# Designing a minibinder against an ABM domain-containing protein

The target is an ABM domain-containing protein from Actinomycetes.

Target sequence: MTSAGSNEGGTVLELVVFRAKEGVTRERLLGTVDAVSEWARAQPGFVSRDLTYDAAGDRWVEMIWWTSTADAEASVKAAETSDLCAPMFALIDPESMLFLHGVPQIERVVA

Starting binder sequence: SEDFLEFGRVTLEDAERLLEKAKERGNEEAVKILERIIEKIKNKKIESVPTNMSGAFMLALMPFMTDEELNRILEKILERLDRYQ

Folding the sequences together gives this model.
Amino acid sequence: MTSAGSNEGGTVLELVVFRAKEGVTRERLLGTVDAVSEWARAQPGFVSRDLTYDAAGDRWVEMIWWTSTADAEASVKAAETSDLCAPMFALIDPESMLFLHGVPQIERVVA
Amino acid sequence: SEDFLEFGRVTLEDAERLLEKAKERGNEEAVKILERIIEKIKNKKIESVPTNMSGAFMLALMPFMTDEELNRILEKILERLDRYQ
Repeated sequence: MTSAGSNEGGTVLELVVFRAKEGVTRERLLGTVDAVSEWARAQPGFVSRDLTYDAAGDRWVEMIWWTSTADAEASVKAAETSDLCAPMFALIDPESMLFLHGVPQIERVVA
Repeated sequence: SEDFLEFGRVTLEDAERLLEKAKERGNEEAVKILERIIEKIKNKKIESVPTNMSGAFMLALMPFMTDEELNRILEKILERLDRYQ
């Protein structure tokens, strides 16, 4: 049986794209990052987190890898009551949000 | 753009949890919209409605939405349900 060893750093991508609320600076949004990373590291199945910014669209792109869909879904439920996530969530424009979980269809291609 | 990119879904269970939370905070307009959403999900015998984010994440963000922001999101969901006539 094949293992998912080629994607040992995570088997499910959580992709979040959003704009911050009007008036929120990049500095204010970035000020919330460490608390969310602390929370994420404590969640079962967490692998890695990247947060990037698309200046042309004024959008943030968050990518979190999880070891399973179940762990990814449980983390969203846990975020509902997280004091560590709350400061970032308060800065998000909820009408701009795109959120999905993606399951890899190929082995990660690396240099 | 006003287009919903259909990256997420709201299930009947999600809609029922959202309704409970809307009632708790006294958002009467959201209650009315959610009751219609629930009715249409049941009448169309579908399992979920496409939206821009999962119902679980919508519940996580709900405390940080104004009533107006929530109402606009829910209106777009209802609009999508009407298209699937």

All structures and binding outcomes here are computer predictions, not measurements.

## Mutant 1: I73A

The change I73A, in binder helix 4, ranks worse than the starting design. Ile73 rests against target Pro94 and Glu95, whereas alanine keeps no stable contact with the target. Binder Leu59 picks up target Glu80, but this apparently cannot replace the lost nonpolar surface. The starting design remains the running best.

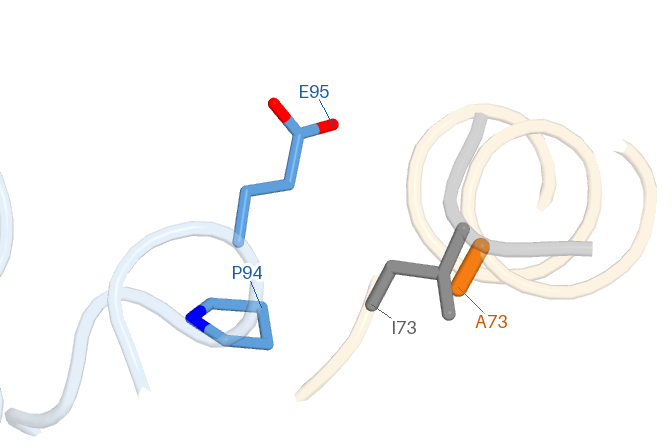
I73A beside target Pro94 and Glu95, with the old side chain in gray, the new one in orange and target residues in blue. Dashes in these pictures mark polar contacts in a single prediction; the description keeps to bonds found in a majority of the models.

## Mutant 2: K21L and F64I

Together, K21L and F64I give a large predicted loss. Binder Lys21, in helix 1, only grazes target Glu80. The loop residue Phe64 covers target Ala86, Phe89 and Ala90, and its backbone hydrogen-bonds to the target's own Lys21. The mutant cannot be placed reliably on the target. Losing the aromatic ring from that hydrophobic patch is a plausible cause, but neither change is isolated, and both are dropped.

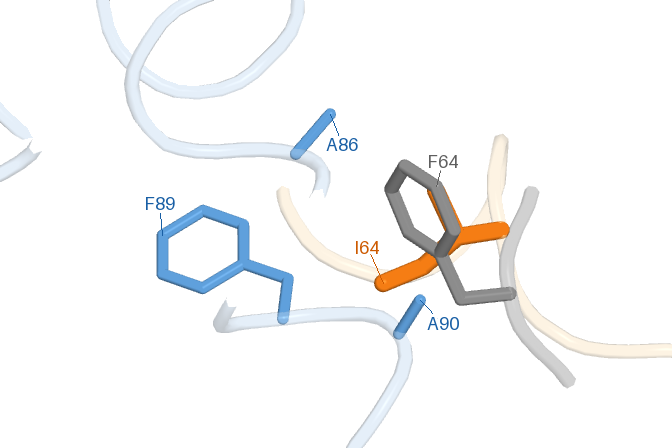
F64I with target Ala86, Phe89 and Ala90.

## Mutant 3: A60D

A60D, in binder helix 3, ranks far worse and is discarded. The methyl group of Ala60 sits against target Glu80. The mutant has no dependable binding geometry, so the reason must be inferred: aspartate would put a larger, negatively charged side chain next to another carboxylate.

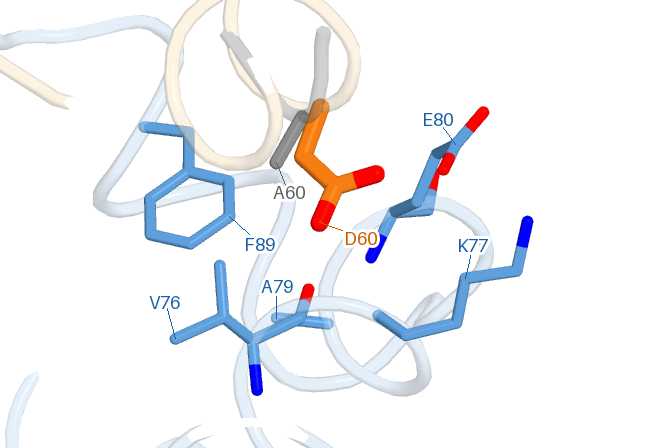
A60D laid onto the earlier design's pose, among target Val76, Lys77, Ala79, Glu80 and Phe89.

## Mutant 4: A60L, L61S, F64Q and R72A

A large predicted loss follows from combining A60L, L61S, F64Q and R72A. Leucine adds bulk beside target Glu80, polar side chains replace the binder's Leu61 and Phe64 over target Phe89, and alanine cannot make the salt bridge from binder Arg72 to target Glu95. Any of these could contribute, and the modelled complex is too uncertain to tell them apart. None is kept.

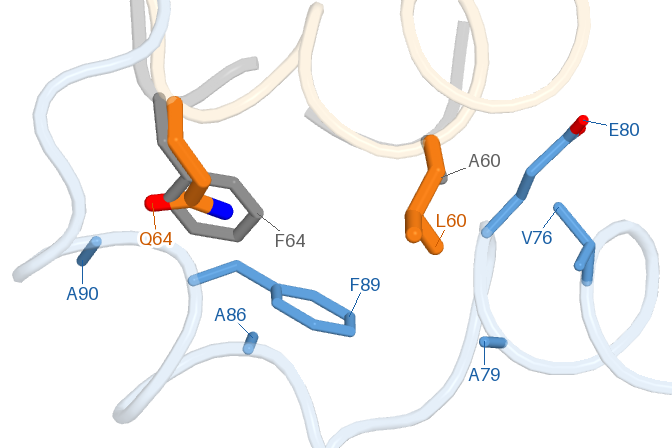
F64Q and A60L with target Val76, Ala79, Glu80, Ala86, Phe89 and Ala90.

## Mutant 5: F7I

F7I leaves the ranking about level. In this binder loop, phenylalanine and isoleucine both lie against Leu98 and Leu100 of the target's strand, suggesting that hydrophobic bulk matters more here than aromaticity. Binder Arg17 also moves away from the like charge of target Lys77, with no net benefit. The running best keeps Phe7.

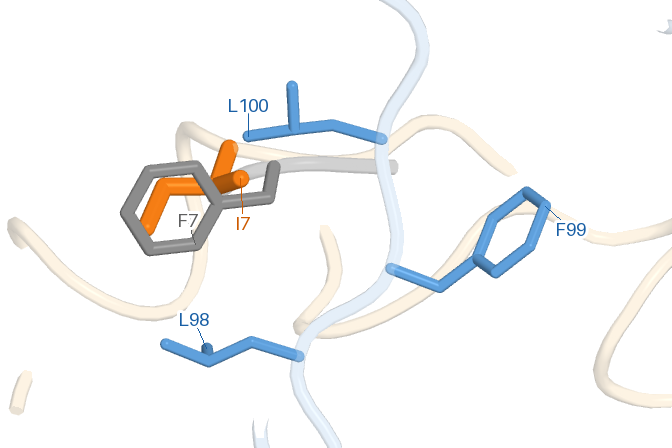
F7I beside target Leu98, Phe99 and Leu100.

## Mutant 6: G8A and F57M

The pair G8A and F57M ranks better and becomes the running best. Position 8, in binder strand 1, only brushes target Phe99 with either residue. In helix 3, Met57 retains the contacts of Phe57 with target Val76, Met97 and Phe99 but gives up Phe89. Binder Leu5 also leaves target Leu98.

Lost contacts do not explain a gain. Alanine may steady the strand, or flexible methionine may fit more easily, but this mutant cannot separate the two.

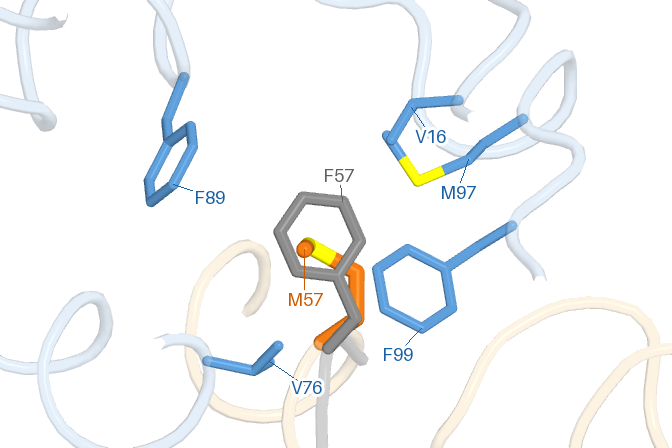
F57M among target Val16, Val76, Phe89, Met97 and Phe99.

## Mutant 7: N52R

N52R brings a predicted gain and is carried forward. The binder's loop residue Asn52 hydrogen-bonds to the backbone of target Met97 and pairs backbone to backbone with target Phe99. Arginine keeps only the Phe99 bond, so these contacts leave the gain unexplained. Later models of the running best show Arg52 against target Leu98, hinting that its long side chain adds useful packing.

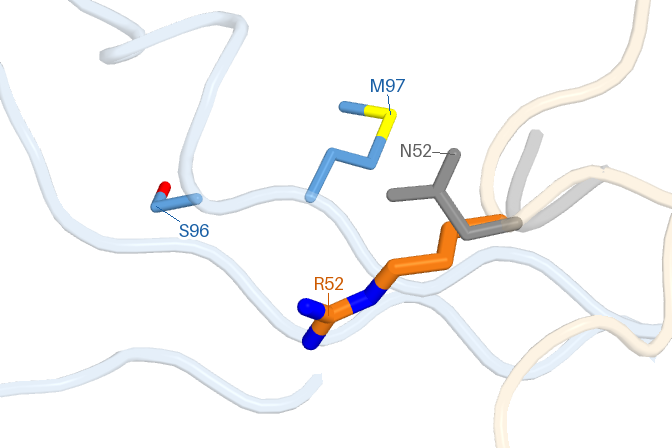
N52R beside target Ser96 and Met97.

## Mutant 8: R72V

With R72V, in binder helix 4, the design ranks worse. Arg72 both leans on target Glu95 and forms a salt bridge with it. Valine still touches that glutamate but has no charge to offer, which points to the ion pair as the useful part. Arg72 stays.

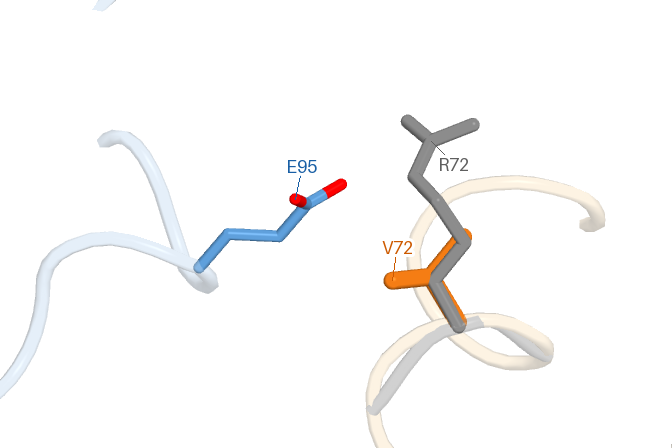
R72V opposite target Glu95.

## Mutant 9: K45G, I77V, D82E and Y84L

The set K45G, I77V, D82E and Y84L ranks better, and all four changes enter the running best. Binder positions 45 and 84 lie in loops, and 77 and 82 in helix 4. None makes lasting contact with the target before or after. Binder Leu61, however, now reaches target Pro94, so the changes may act indirectly by adjusting how the binder folds or sits. No single one can be credited.

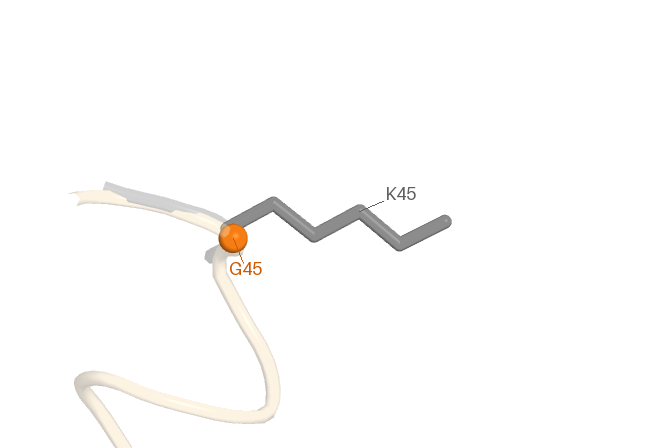
K45G, with no target residue near enough to be drawn.

## Mutant 10: M57W

M57W makes no appreciable difference to the ranking. Tryptophan keeps the contacts with target Val76, Met97 and Phe99 and extends to Val16 and Phe89. Binder Leu59 and Leu61 also gain target Glu80 and Ile92, respectively. The site seems to accept hydrophobic side chains of quite different sizes without rewarding the extra contact. Met57 is retained.

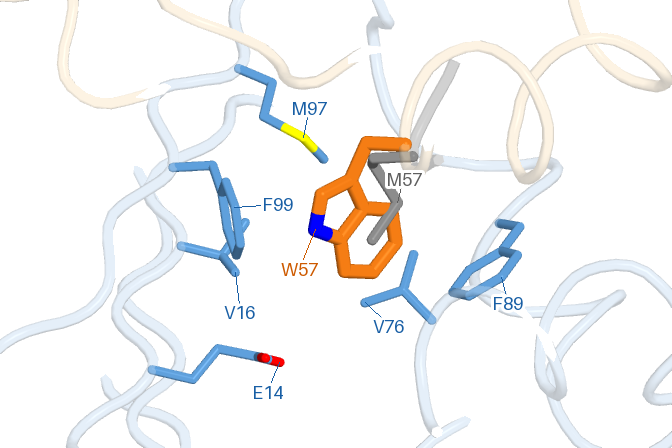
M57W among target Glu14, Val16, Val76, Phe89, Met97 and Phe99.

## Mutant 11: R52P and L59F

R52P with L59F ranks far worse, and neither is kept. Binder Pro52 preserves the backbone bond to target Phe99 but loses arginine's contact with target Leu98. In helix 3, Phe59 presses on target Glu80, which leucine only skims. Binder Met53 gains target Phe99, while binder Leu61 loses target Pro94. Proline may strain the loop, or the ring may partly bury the glutamate's charge.

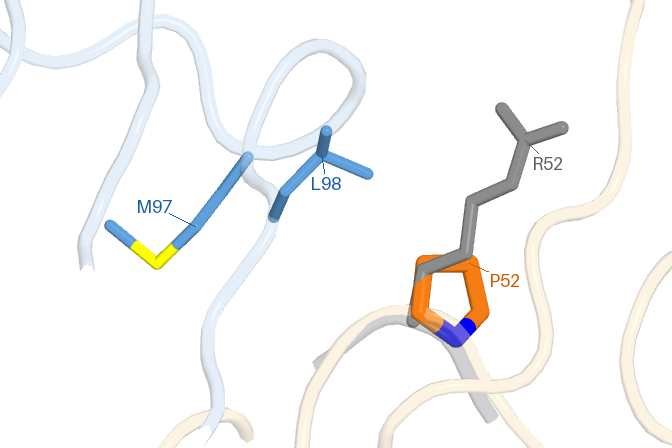
R52P beside target Met97 and Leu98.

## Mutant 12: R17E, L59E, L61F and F64L

Combining R17E, L59E, L61F and F64L produces a large predicted loss. Arg17, in binder helix 1, forms a salt bridge with target Glu80 while lying near target Lys77. In the mutant, Glu17 and Glu59 both pair with Lys77 and binder Lys21 takes over Glu80, although Glu59 also sits against that like charge.

On the hydrophobic side, binder Phe61 keeps target Phe89 and Met97 but trades Pro94 for Ile92, and binder Leu64 holds target Phe89 but loses Ala86 and Ala90. The new salt bridges apparently cannot offset the altered packing or the repulsion. The running best is unchanged.

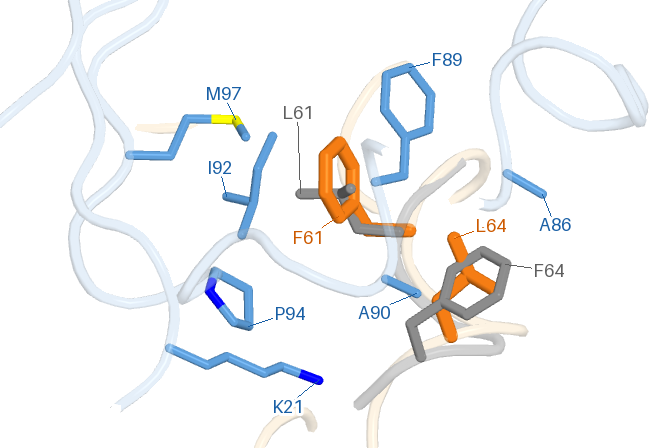
F64L and L61F with target Lys21, Ala86, Phe89, Ala90, Ile92, Pro94 and Met97.

## Mutant 13: S54A, A56P, L59Y and F64M

The mutant carrying S54A, A56P, L59Y and F64M ranks far worse and is set aside. Its contacts explain little: Ala54 still meets target Phe99, Pro56 still meets target Val76, and Met64 keeps the partners of Phe64. Tyr59 settles onto target Glu80, and binder Leu61 slips off target Pro94. Possibly proline or the missing serine hydroxyl disturbs the start of helix 3, or methionine fits less snugly than a ring.

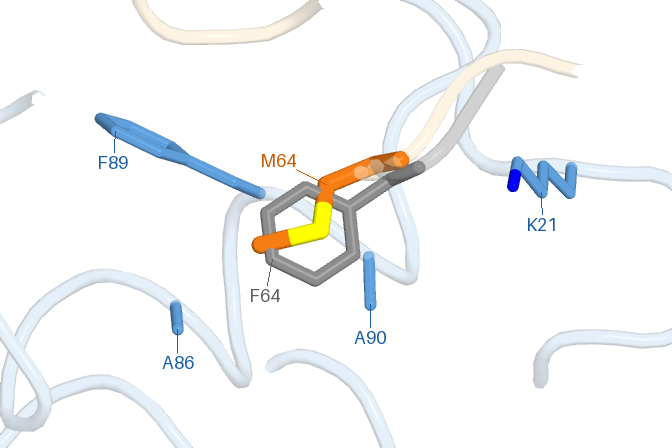
F64M with target Lys21, Ala86, Phe89 and Ala90.

## Mutant 14: F7M, A8V, R17L and E69L

F7M, A8V, R17L and E69L amount to a large predicted loss. Binder Met7 loses target Leu98 and hardly reaches Leu100, although binder Val8 now lies against target Phe99 and Leu100. Leu17 gives up the salt bridge to target Glu80. In helix 4, Leu69 removes a negative charge near target Asp93 and Glu95 and contacts Pro94 and Glu95, but binder Leu61 and Ile73 both lose Pro94. The lost interactions probably outweigh any relief of repulsion, and all four changes are dropped.

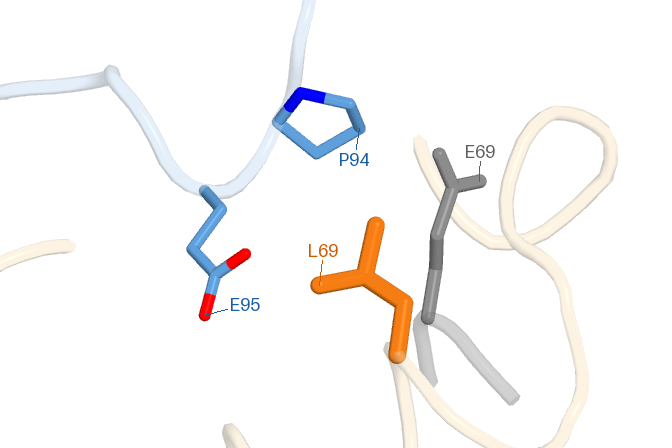
E69L beside target Pro94 and Glu95.

## Mutant 15: F64L

On its own, F64L ranks worse. Leucine still touches target Ala86, Phe89 and Ala90, but the backbone hydrogen bond to target Lys21 disappears, as does the contact between binder Leu61 and target Pro94. New contacts, including a salt bridge from binder Glu69 to target Lys21, do not compensate. Phe64 stays. Since every mutant that replaces it fares worse, even one that keeps the hydrogen bond, the ring's size and shape probably matter in themselves.

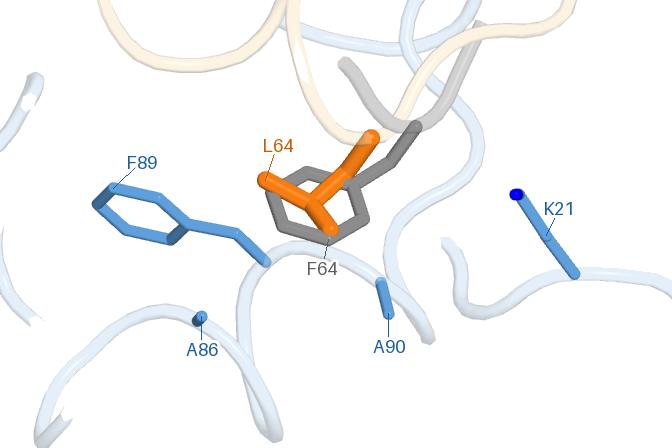
F64L with target Lys21, Ala86, Phe89 and Ala90.

## Mutant 16: K32R and E82D

The ranking is essentially unchanged by K32R and E82D. Both preserve charge, in binder helices 2 and 4, and neither position engages the target consistently. E82D undoes one change from mutant 9, suggesting that Glu82 is not essential to that gain. The running best stands.

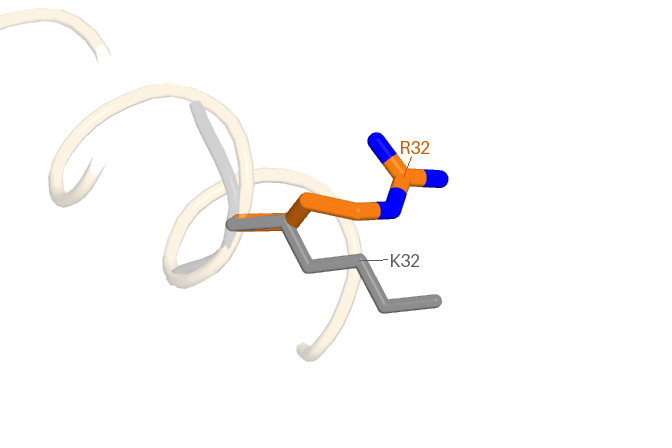
K32R, with no target residue close enough to show.

## Mutant 17: A8G and R52F

A predicted loss results from A8G with R52F, and neither is adopted. Binder Gly8, like alanine, only grazes target Phe99. Binder Phe52 keeps the backbone bond to Phe99, but both it and binder Phe7 lose target Leu98, and binder Leu61 loses target Pro94. A looser hold on the target's strand may be responsible, through either change or both.

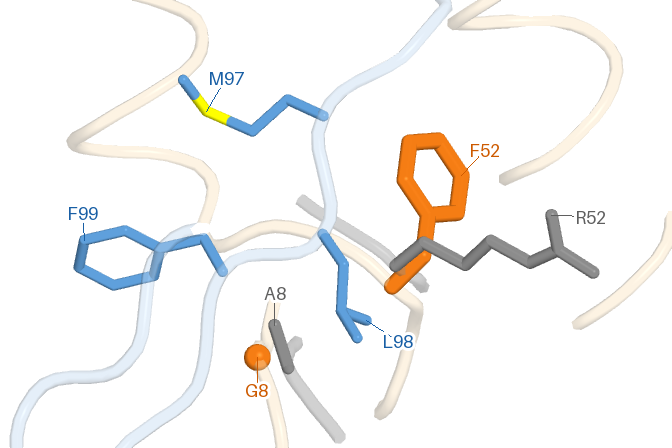
R52F and A8G beside target Met97, Leu98 and Phe99.

## The final design

The overall best is mutant 9, which carries G8A, K45G, N52R, F57M, I77V, D82E and Y84L. It ranks far better than the starting design, and its interface is predicted with confidence.

Final binder sequence: SEDFLEFARVTLEDAERLLEKAKERGNEEAVKILERIIEKIKNKGIESVPTRMSGAMMLALMPFMTDEELNRILEKVLERLERLQ

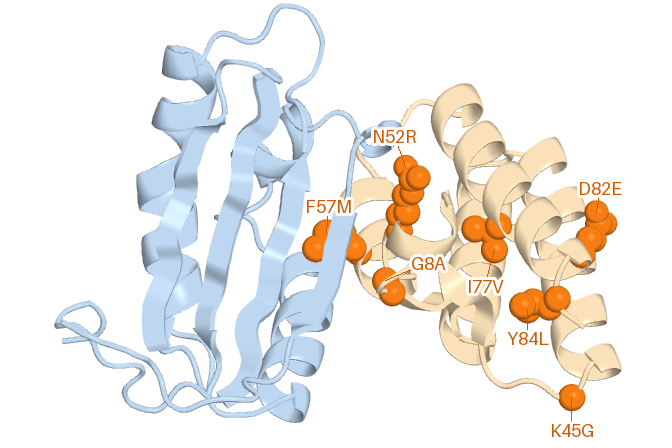
The whole final complex, with the target in pale blue, the binder in pale orange and side chains that differ from the start as orange spheres.

## What this target wants from a binder

The predictions favor hydrophobic coverage of target Val76, Phe89 and Met97 and of the strand from Leu98 to Leu100. Binder position 64 does best with phenylalanine, alongside Leu61, whose contact with target Pro94 appears with one gain and vanishes in several losses. Other binder positions are more tolerant: 57 accepts methionine or tryptophan, and 7 accepts phenylalanine or isoleucine. At position 52, every residue tried keeps the backbone bond to target Phe99, and arginine is favored.

Around this patch, the predictions favor binder Ile73 over alanine against target Pro94 and Glu95, and a positive side chain at 72 to pair with Glu95. Opposite target Glu80, the best design keeps a small Ala60 and a salt-bridging Arg17, though Arg17 is never changed alone.

The clearest thing to avoid is aspartate at binder position 60, followed by smaller aliphatic residues at 64, 72 and 73. Prolines at 52 or 56 and aromatic residues at 59 are also suspect, but appear only alongside other changes. Extra contacts or salt bridges do not by themselves improve predicted binding.